Interviewer: How does an antibody grip a surface that mixes exposed aromatic rings with charged side chains? Our target is a DUF5405 domain-containing protein from Paenibacillus.

Target sequence: MKVQVENNFYIESDSFQFILKEYTGNMTKEGVPTFKTHGYFPNVSGALEKFLTLKIKESTATSLRELIAEVKGIREYIREQVDF

Starting antibody Fv: VH: QVQLQESGPGLVKPSETLSLTCTVSGGSISSDDYLWGWIRQPPGKGLEWIGSINEDGYPRYNPSLKSRVTISVDTSKNQFSLKMNSMTAADTAVYYCARQDYFEAQSEDETSSMYFDYWGQGTLVTVSS VL: QSALTQPPSVSGAPGQRVAISCTGSSASSEPLDSVHWYQQLPRTAPKLLIYGNSKRASGVPDRFSGSQSGTSASLVITGLQPEDEADYFCQSVDKKLKAYVFGTGTKVTVL

In silico complex, binder last:
Amino acid sequence: MKVQVENNFYIESDSFQFILKEYTGNMTKEGVPTFKTHGYFPNVSGALEKFLTLKIKESTATSLRELIAEVKGIREYIREQVDF
Amino acid sequence: QVQLQESGPGLVKPSETLSLTCTVSGGSISSDDYLWGWIRQPPGKGLEWIGSINEDGYPRYNPSLKSRVTISVDTSKNQFSLKMNSMTAADTAVYYCARQDYFEAQSEDETSSMYFDYWGQGTLVTVSS
Amino acid sequence: QSALTQPPSVSGAPGQRVAISCTGSSASSEPLDSVHWYQQLPRTAPKLLIYGNSKRASGVPDRFSGSQSGTSASLVITGLQPEDEADYFCQSVDKKLKAYVFGTGTKVTVL
Repeated sequence: MKVQVENNFYIESDSFQFILKEYTGNMTKEGVPTFKTHGYFPNVSGALEKFLTLKIKESTATSLRELIAEVKGIREYIREQVDF
Repeated sequence: QVQLQESGPGLVKPSETLSLTCTVSGGSISSDDYLWGWIRQPPGKGLEWIGSINEDGYPRYNPSLKSRVTISVDTSKNQFSLKMNSMTAADTAVYYCARQDYFEAQSEDETSSMYFDYWGQGTLVTVSS
Repeated sequence: QSALTQPPSVSGAPGQRVAISCTGSSASSEPLDSVHWYQQLPRTAPKLLIYGNSKRASGVPDRFSGSQSGTSASLVITGLQPEDEADYFCQSVDKKLKAYVFGTGTKVTVL
């Protein structure tokens, strides 16, 4: 499984776990895309909670109302992606 | 260089709970690149994965042991721990902590999976009256 | 439980070649997931030797090599040395058990 969450962030799974990956836009010498790993999770919900946490930390919201709106928007987008 | 060290009692009475701690040095448990696992080895026998945990406290357990195992992480102490309830003589083993790293498949002949790249020295736990 | 099966022991004289097989359950024709290998010297912890079927861990000599095909994987030691006398374990994932699984172990004896 490989599902884009937002921009260069993907949730990928092997046969055993879920991985939140952030692709850098760079390549290895062999031409393989490079990425930063944001953790390994037993289920998709853990990976999504990590993604939400990362987006909250990067928020430029200056009010609680604005932050709540951003969080709701992110959660709704994520819910649409996990119905697969 | 990452190093792992197990600590805890070497003797546990039957039906009691084993409690072990792994202290990590030369690296950080708060890194999201790794998992932190427990493996055991009965004397003269093979290796059995018990469970693993990530830096955010999300564990995964061997289904054969899940009902009596709890793994937790304390990033402020750079430690993770194992509790195993209802110990019996069959649980006598050397207990290892280990770091897991991710192998990303590069070809159709490969699959991505975790492997155990650094191990603690192990601690013998004996279950005896 | 489903285990990765290895021969209990193999032996060779110094300089010889030995091979250790790692075979999945006989009831399944499913290909193995990528296999990792560990060396366990007497009274020590396991140490990573090979990961991703064939990649050597840092500091592992070229005489150790690994491969995987179908339901089986192999660790080959060429130019066998006395210090290679140890137990060797393969490890993979078992999708049905949802567990990391280790092979039954192989003792290598240097004659």

Designer: It has to cover the rings without leaving charges buried and unpaired. All structures and outcomes here are computed, not measured. H: and L: mark the binder's heavy and light chains, target residues have no prefix, and numbering is sequential along each chain. Each design builds on the reference, the best so far, and is compared with it.

Interviewer: What does H:Y102F, in CDR-H3, do to binding?

Designer: Negative, by prediction. It removes a hydroxyl, but neither this design nor the start docks reliably enough to show why that matters.

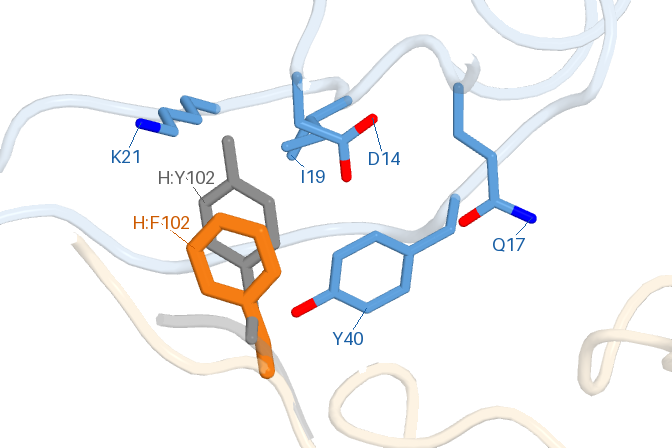
H:Y102F near target D14, I19 and Y40, with the old side chain gray, the new orange and target residues blue. Throughout, dashed lines are the polar contacts of just the one model drawn; the discussion ignores those that don't recur across predictions.

Interviewer: Can H:R60D/H:E110Q/L:Y100L be regarded as beneficial?

Designer: No, it is predicted to be detrimental. CDR-H2 reverses a charge, CDR-H3 loses one and CDR-L3 loses a ring, with no dependable contacts to interpret.

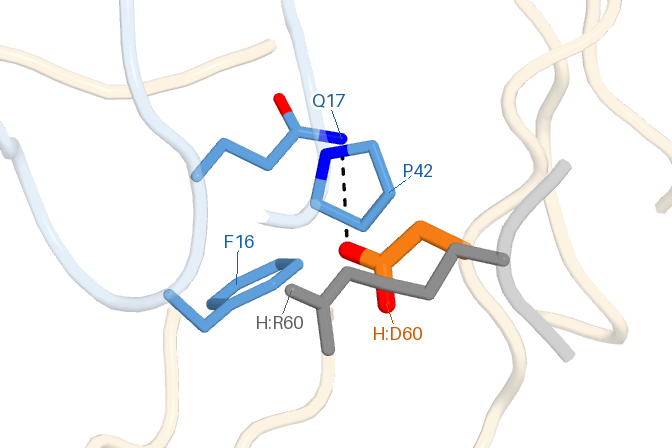
H:R60D with target F16, Q17 and P42.

Interviewer: Describe how affinity responds to H:Y102M.

Designer: Predicted affinity falls. A flexible thioether replaces the ring, and the binder's placement stays uncertain.

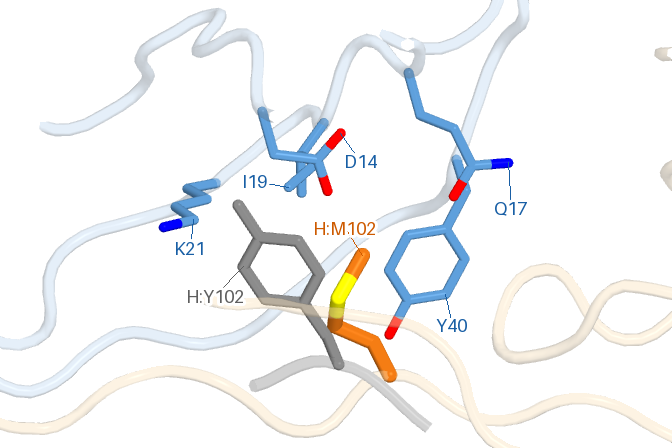
H:Y102M with target D14, I19 and Y40.

Interviewer: What's the effect of H:E55Y/H:Q106Y/L:Y100V?

Designer: Negative, in the model. Adding tyrosines to CDR-H2 and CDR-H3 while removing one from CDR-L3 leaves docking unresolved. The start remains the reference.

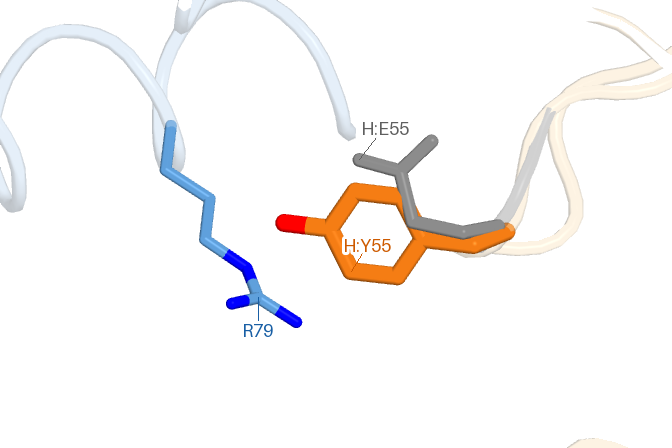
H:E55Y with target R79, the old binder overlaid on the new pose.

Interviewer: Does H:E55K help engage the target?

Designer: Yes, the predicted gain is large, and this becomes the reference. A credible pose emerges, with this CDR-H2 lysine near K50. Like charges repel, so that contact doesn't explain the gain. Perhaps reducing the negative charge of the binder's acidic loops matters more.

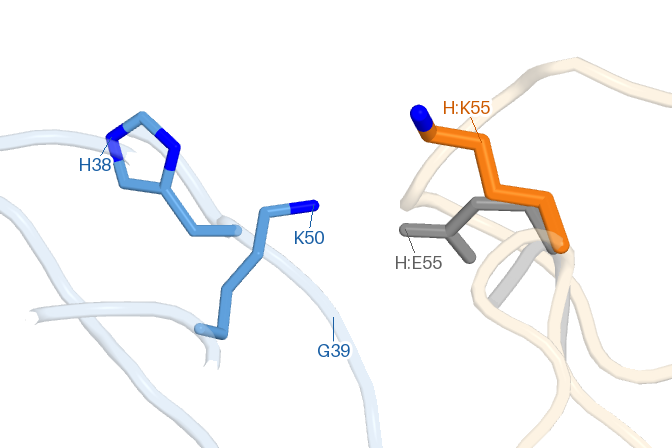
H:E55K with target H38, G39 and K50.

Interviewer: Where does affinity go with H:Y58D/H:P59V/H:Y102G?

Designer: Predicted affinity falls sharply. In the reference, H:Y58 lies against F41, P42 and G46, H:P59 grazes P42, and H:Y102 covers I19 and Y40 while hydrogen-bonding to D14. The variant has no reliable pose, plausibly because two rings are gone, though the changes can't be separated.

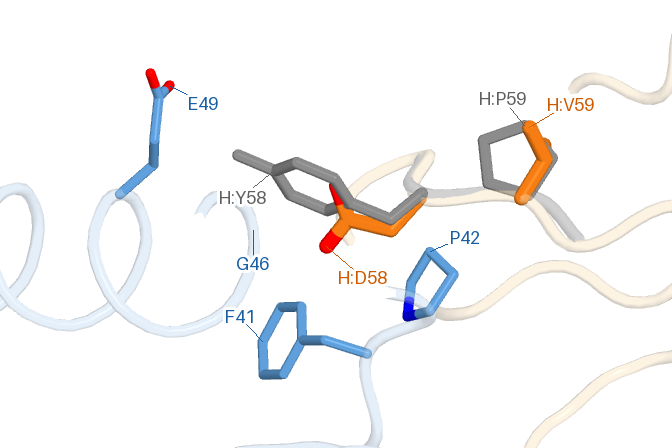
H:Y58D/H:P59V overlaid on the earlier pose, with target F41, P42, G46 and E49.

Interviewer: Your verdict on H:R60M?

Designer: Positive, by prediction, making it the reference. Arginine rests against F16 and P42 and hydrogen-bonds to their backbones. Methionine instead nestles against F41 and P42, while L:Y100 gains a hydrogen bond to Q17. An uncharged, greasy side chain probably suits this hydrophobic patch better.

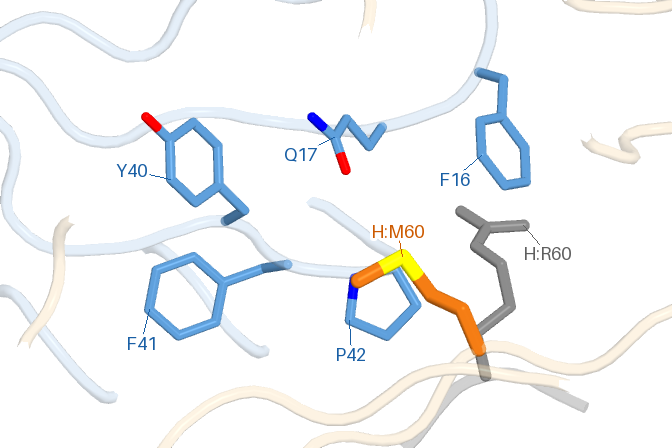
H:R60M with target F16, F41 and P42.

Interviewer: Is H:K55E/H:P59A/H:Y102F beneficial?

Designer: No, it is predicted to be strongly detrimental. Before, H:K55 sits near K50, H:P59 skims P42 and H:Y102 meets D14, I19 and Y40. Afterwards, docking is uncertain. Restoring the starting glutamate is a likely cause, but the other changes may contribute.

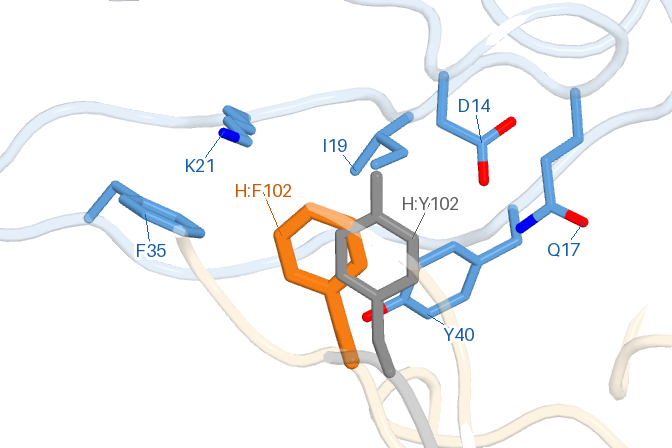
H:Y102F with target D14, I19, F35 and Y40.

Interviewer: Describe affinity after L:P31K.

Designer: Predicted affinity holds about steady, so the reference stands. Neither residue at this CDR-L1 position keeps hold of the target. L:V93 picks up a contact with S15, to no evident advantage.

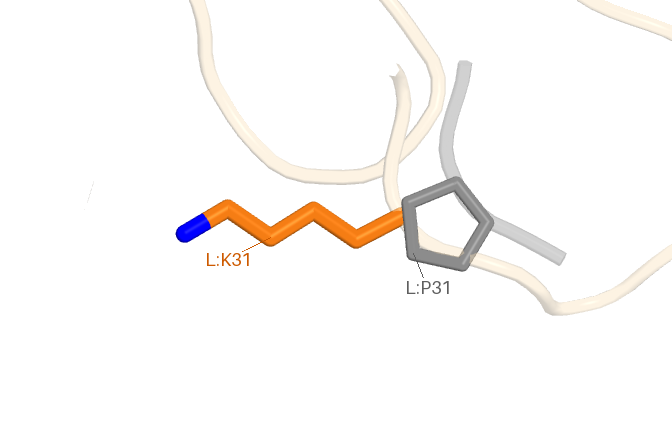
L:P31K, with no target residue near enough to draw.

Interviewer: What's the effect of H:M114F, in CDR-H3?

Designer: Negative, as modelled. Both side chains lean on Q17 and Y40, so the contacts offer no explanation. The rigid ring may fit less comfortably than methionine.

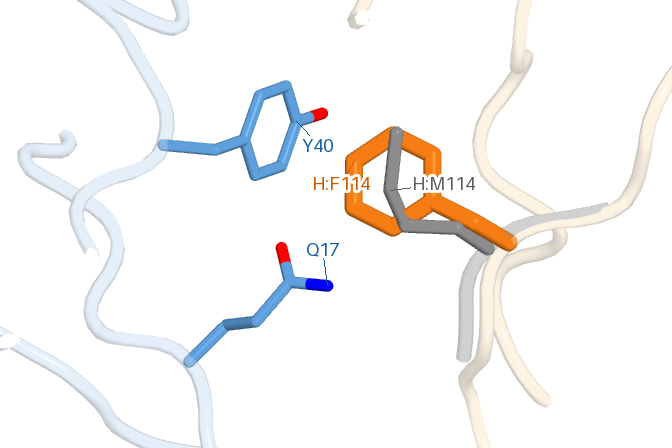
H:M114F with target Q17 and Y40.

Interviewer: Is H:S112F, in the same loop, helpful?

Designer: No, it is expected to weaken binding. Serine just brushes D14, whereas phenylalanine reaches S13, D14, Q17 and I19. The ring may be shielding polar groups from water without replacing their hydrogen bonds.

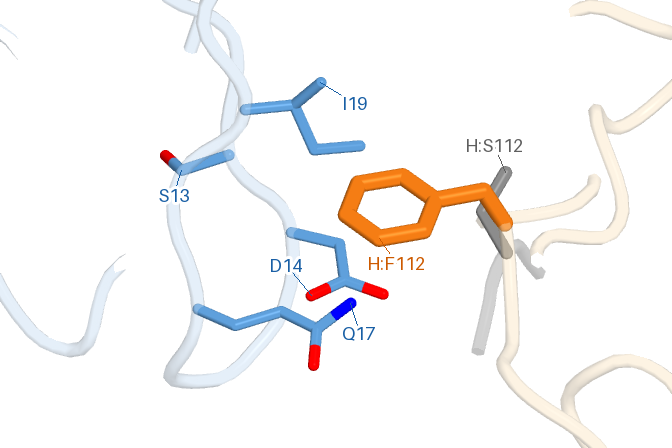
H:S112F with target S13, D14, Q17 and I19.

Interviewer: How does affinity respond to H:S113A/L:E30G/L:Y100D?

Designer: Predicted affinity rises, and all three changes enter the reference. H:S113A gives up a faint contact with D14, and L:E30G has no lasting contact before or after. L:Y100D stays against F16 but loses the Q17 hydrogen bond. Elsewhere, H:M60 gains F16, L:V93 meets S15 and L:K95 hydrogen-bonds to the D14 backbone. That target loop may sit more snugly, though no single change can take credit.

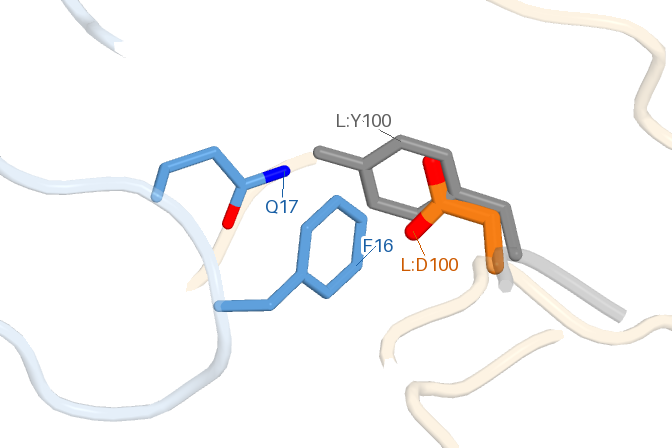
L:Y100D with target F16 and Q17.

Interviewer: Briefly, what does H:L35I/H:A105V/H:S112Y do?

Designer: The predicted effect is strongly negative. In the reference, H:L35 of CDR-H1 presses on Y40, H:A105 has no regular partner and H:S112 grazes D14. The variant lacks a trustworthy pose. Altered branching or added bulk could be responsible.

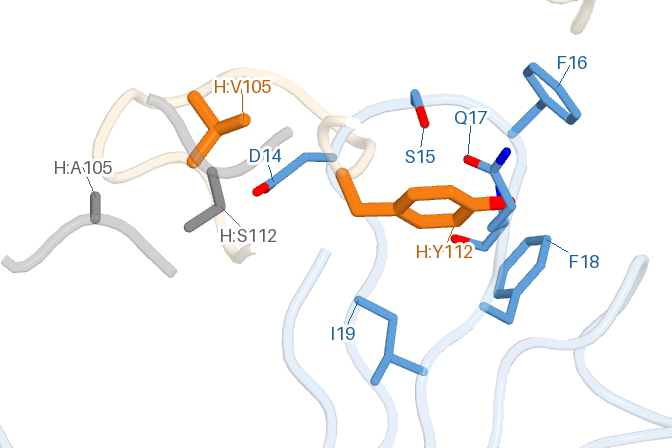
H:S112Y/H:A105V overlaid on the earlier pose, with target D14 through I19.

Interviewer: Can H:Y58Q be considered beneficial?

Designer: No, it is inconsequential in the predictions and isn't kept. Glutamine retains F41 and P42 but loses the G46 contact and a hydrogen bond to E49, suggesting that those two are dispensable.

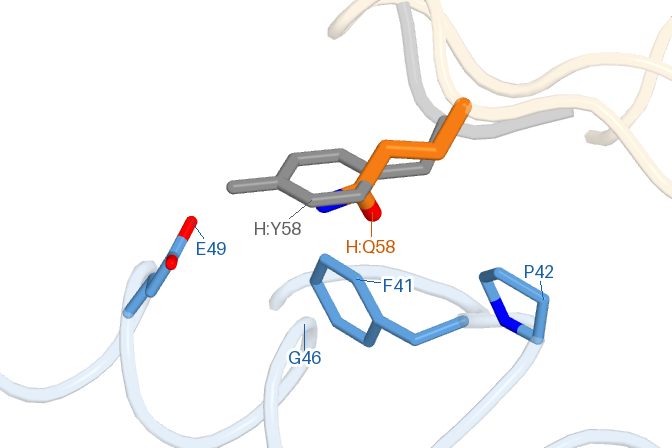
H:Y58Q with target F41, P42, G46 and E49.

Interviewer: What happens to affinity with H:D32E, in CDR-H1?

Designer: Predicted affinity falls. Aspartate fits against H38 and G39 and forms a salt bridge with K50, while glutamate holds no stable contact. H:D33 now meets H38 and G39 and H:D56 touches K50, but H:D33 loses its backbone hydrogen bond to Y40, and H:M60 loses F16. One extra methylene apparently shifts the whole fit.

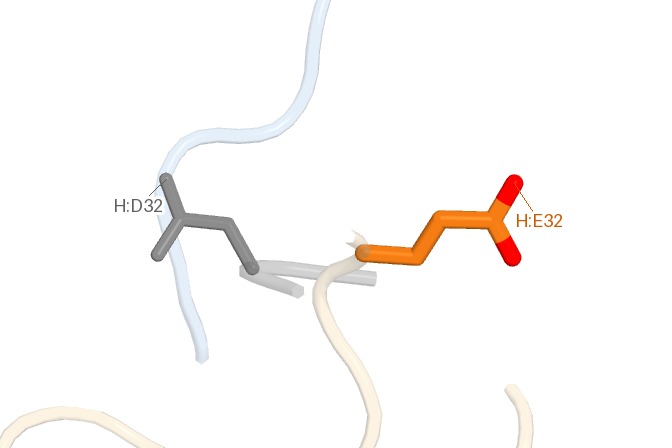
H:D32E, the old binder overlaid on the new pose, with no target residue near enough to draw.

Interviewer: Your verdict on H:L35N/H:S112R/L:D100R?

Designer: Very negative, as computed. H:L35N keeps Y40, though with a polar side chain. H:S112R trades a glancing D14 contact for a salt bridge with E12, but approaches positively charged K21. L:D100R keeps F16 and hydrogen-bonds to Q17, as L:D33 now does to S15. The bonds from H:D33 to Y40 and L:K95 to D14 disappear, which may outweigh those additions.

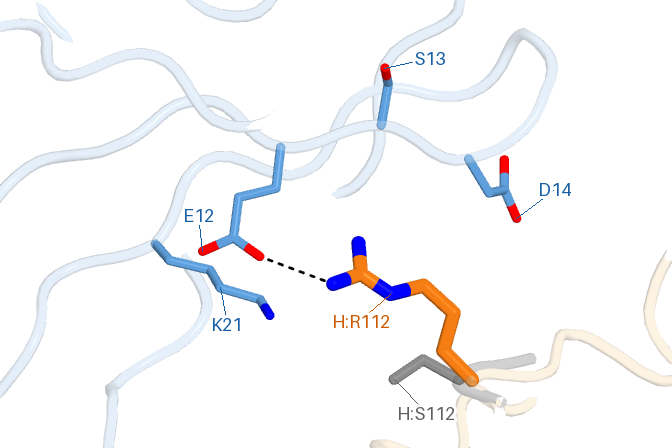
H:S112R with target E12, S13, D14 and K21.

Interviewer: Does H:P59F benefit engagement?

Designer: No, the predicted harm is large. Either residue only skims P42, yet L:K95 loses its hold on D14 and S15. Proline may shape CDR-H2 in a way that positions the whole binder.

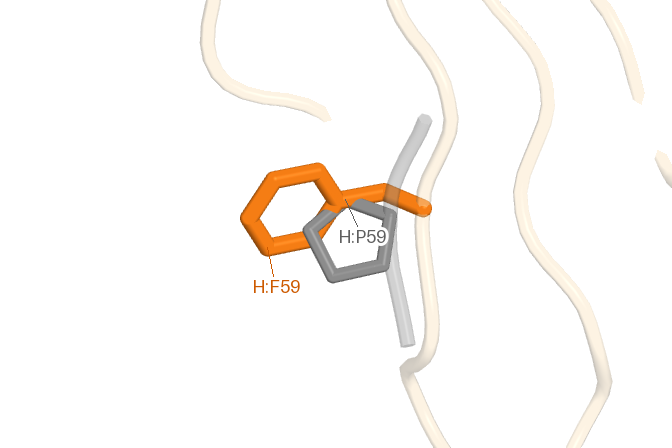
H:P59F, with no target residue near enough to draw.

Interviewer: Which design comes out best overall?

Designer: The one carrying H:E55K/H:R60M/H:S113A/L:E30G/L:Y100D. It is predicted to bind far better than the start, with moderate confidence in its interface.

Its sequence: VH: QVQLQESGPGLVKPSETLSLTCTVSGGSISSDDYLWGWIRQPPGKGLEWIGSINKDGYPMYNPSLKSRVTISVDTSKNQFSLKMNSMTAADTAVYYCARQDYFEAQSEDETSAMYFDYWGQGTLVTVSS VL: QSALTQPPSVSGAPGQRVAISCTGSSASSGPLDSVHWYQQLPRTAPKLLIYGNSKRASGVPDRFSGSQSGTSASLVITGLQPEDEADYFCQSVDKKLKADVFGTGTKVTVL

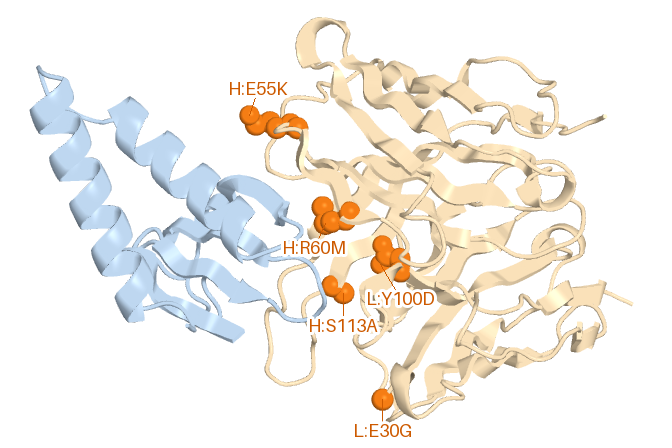
The final complex, target pale blue and binder pale orange, with side chains that differ from the start as orange spheres.

Interviewer: What does this target want from a binder?

Designer: The predictions favor a hydrophobic center: methionine at H:60 against F16, F41 and P42, with H:L35, H:Y102 and flexible H:M114 around Y40. Framework H:W49 joins L:V93, L:K98 and L:D100 around F16.

They also favor well-placed polar partners, especially the short aspartate H:D32 at K50. H:D56 pairs with K50 too, H:E104 pairs with K21, and backbone hydrogen bonds link H:D33 and H:N54 to Y40 and L:K95 to D14, though those positions are never varied. Lysine is strongly preferred to glutamate at H:55, and proline to phenylalanine at H:59, while H:58 accepts tyrosine or glutamine.

They argue against lengthening H:D32, putting bulky rings at H:112 or H:114, and adding side-chain contacts at the expense of those backbone hydrogen bonds.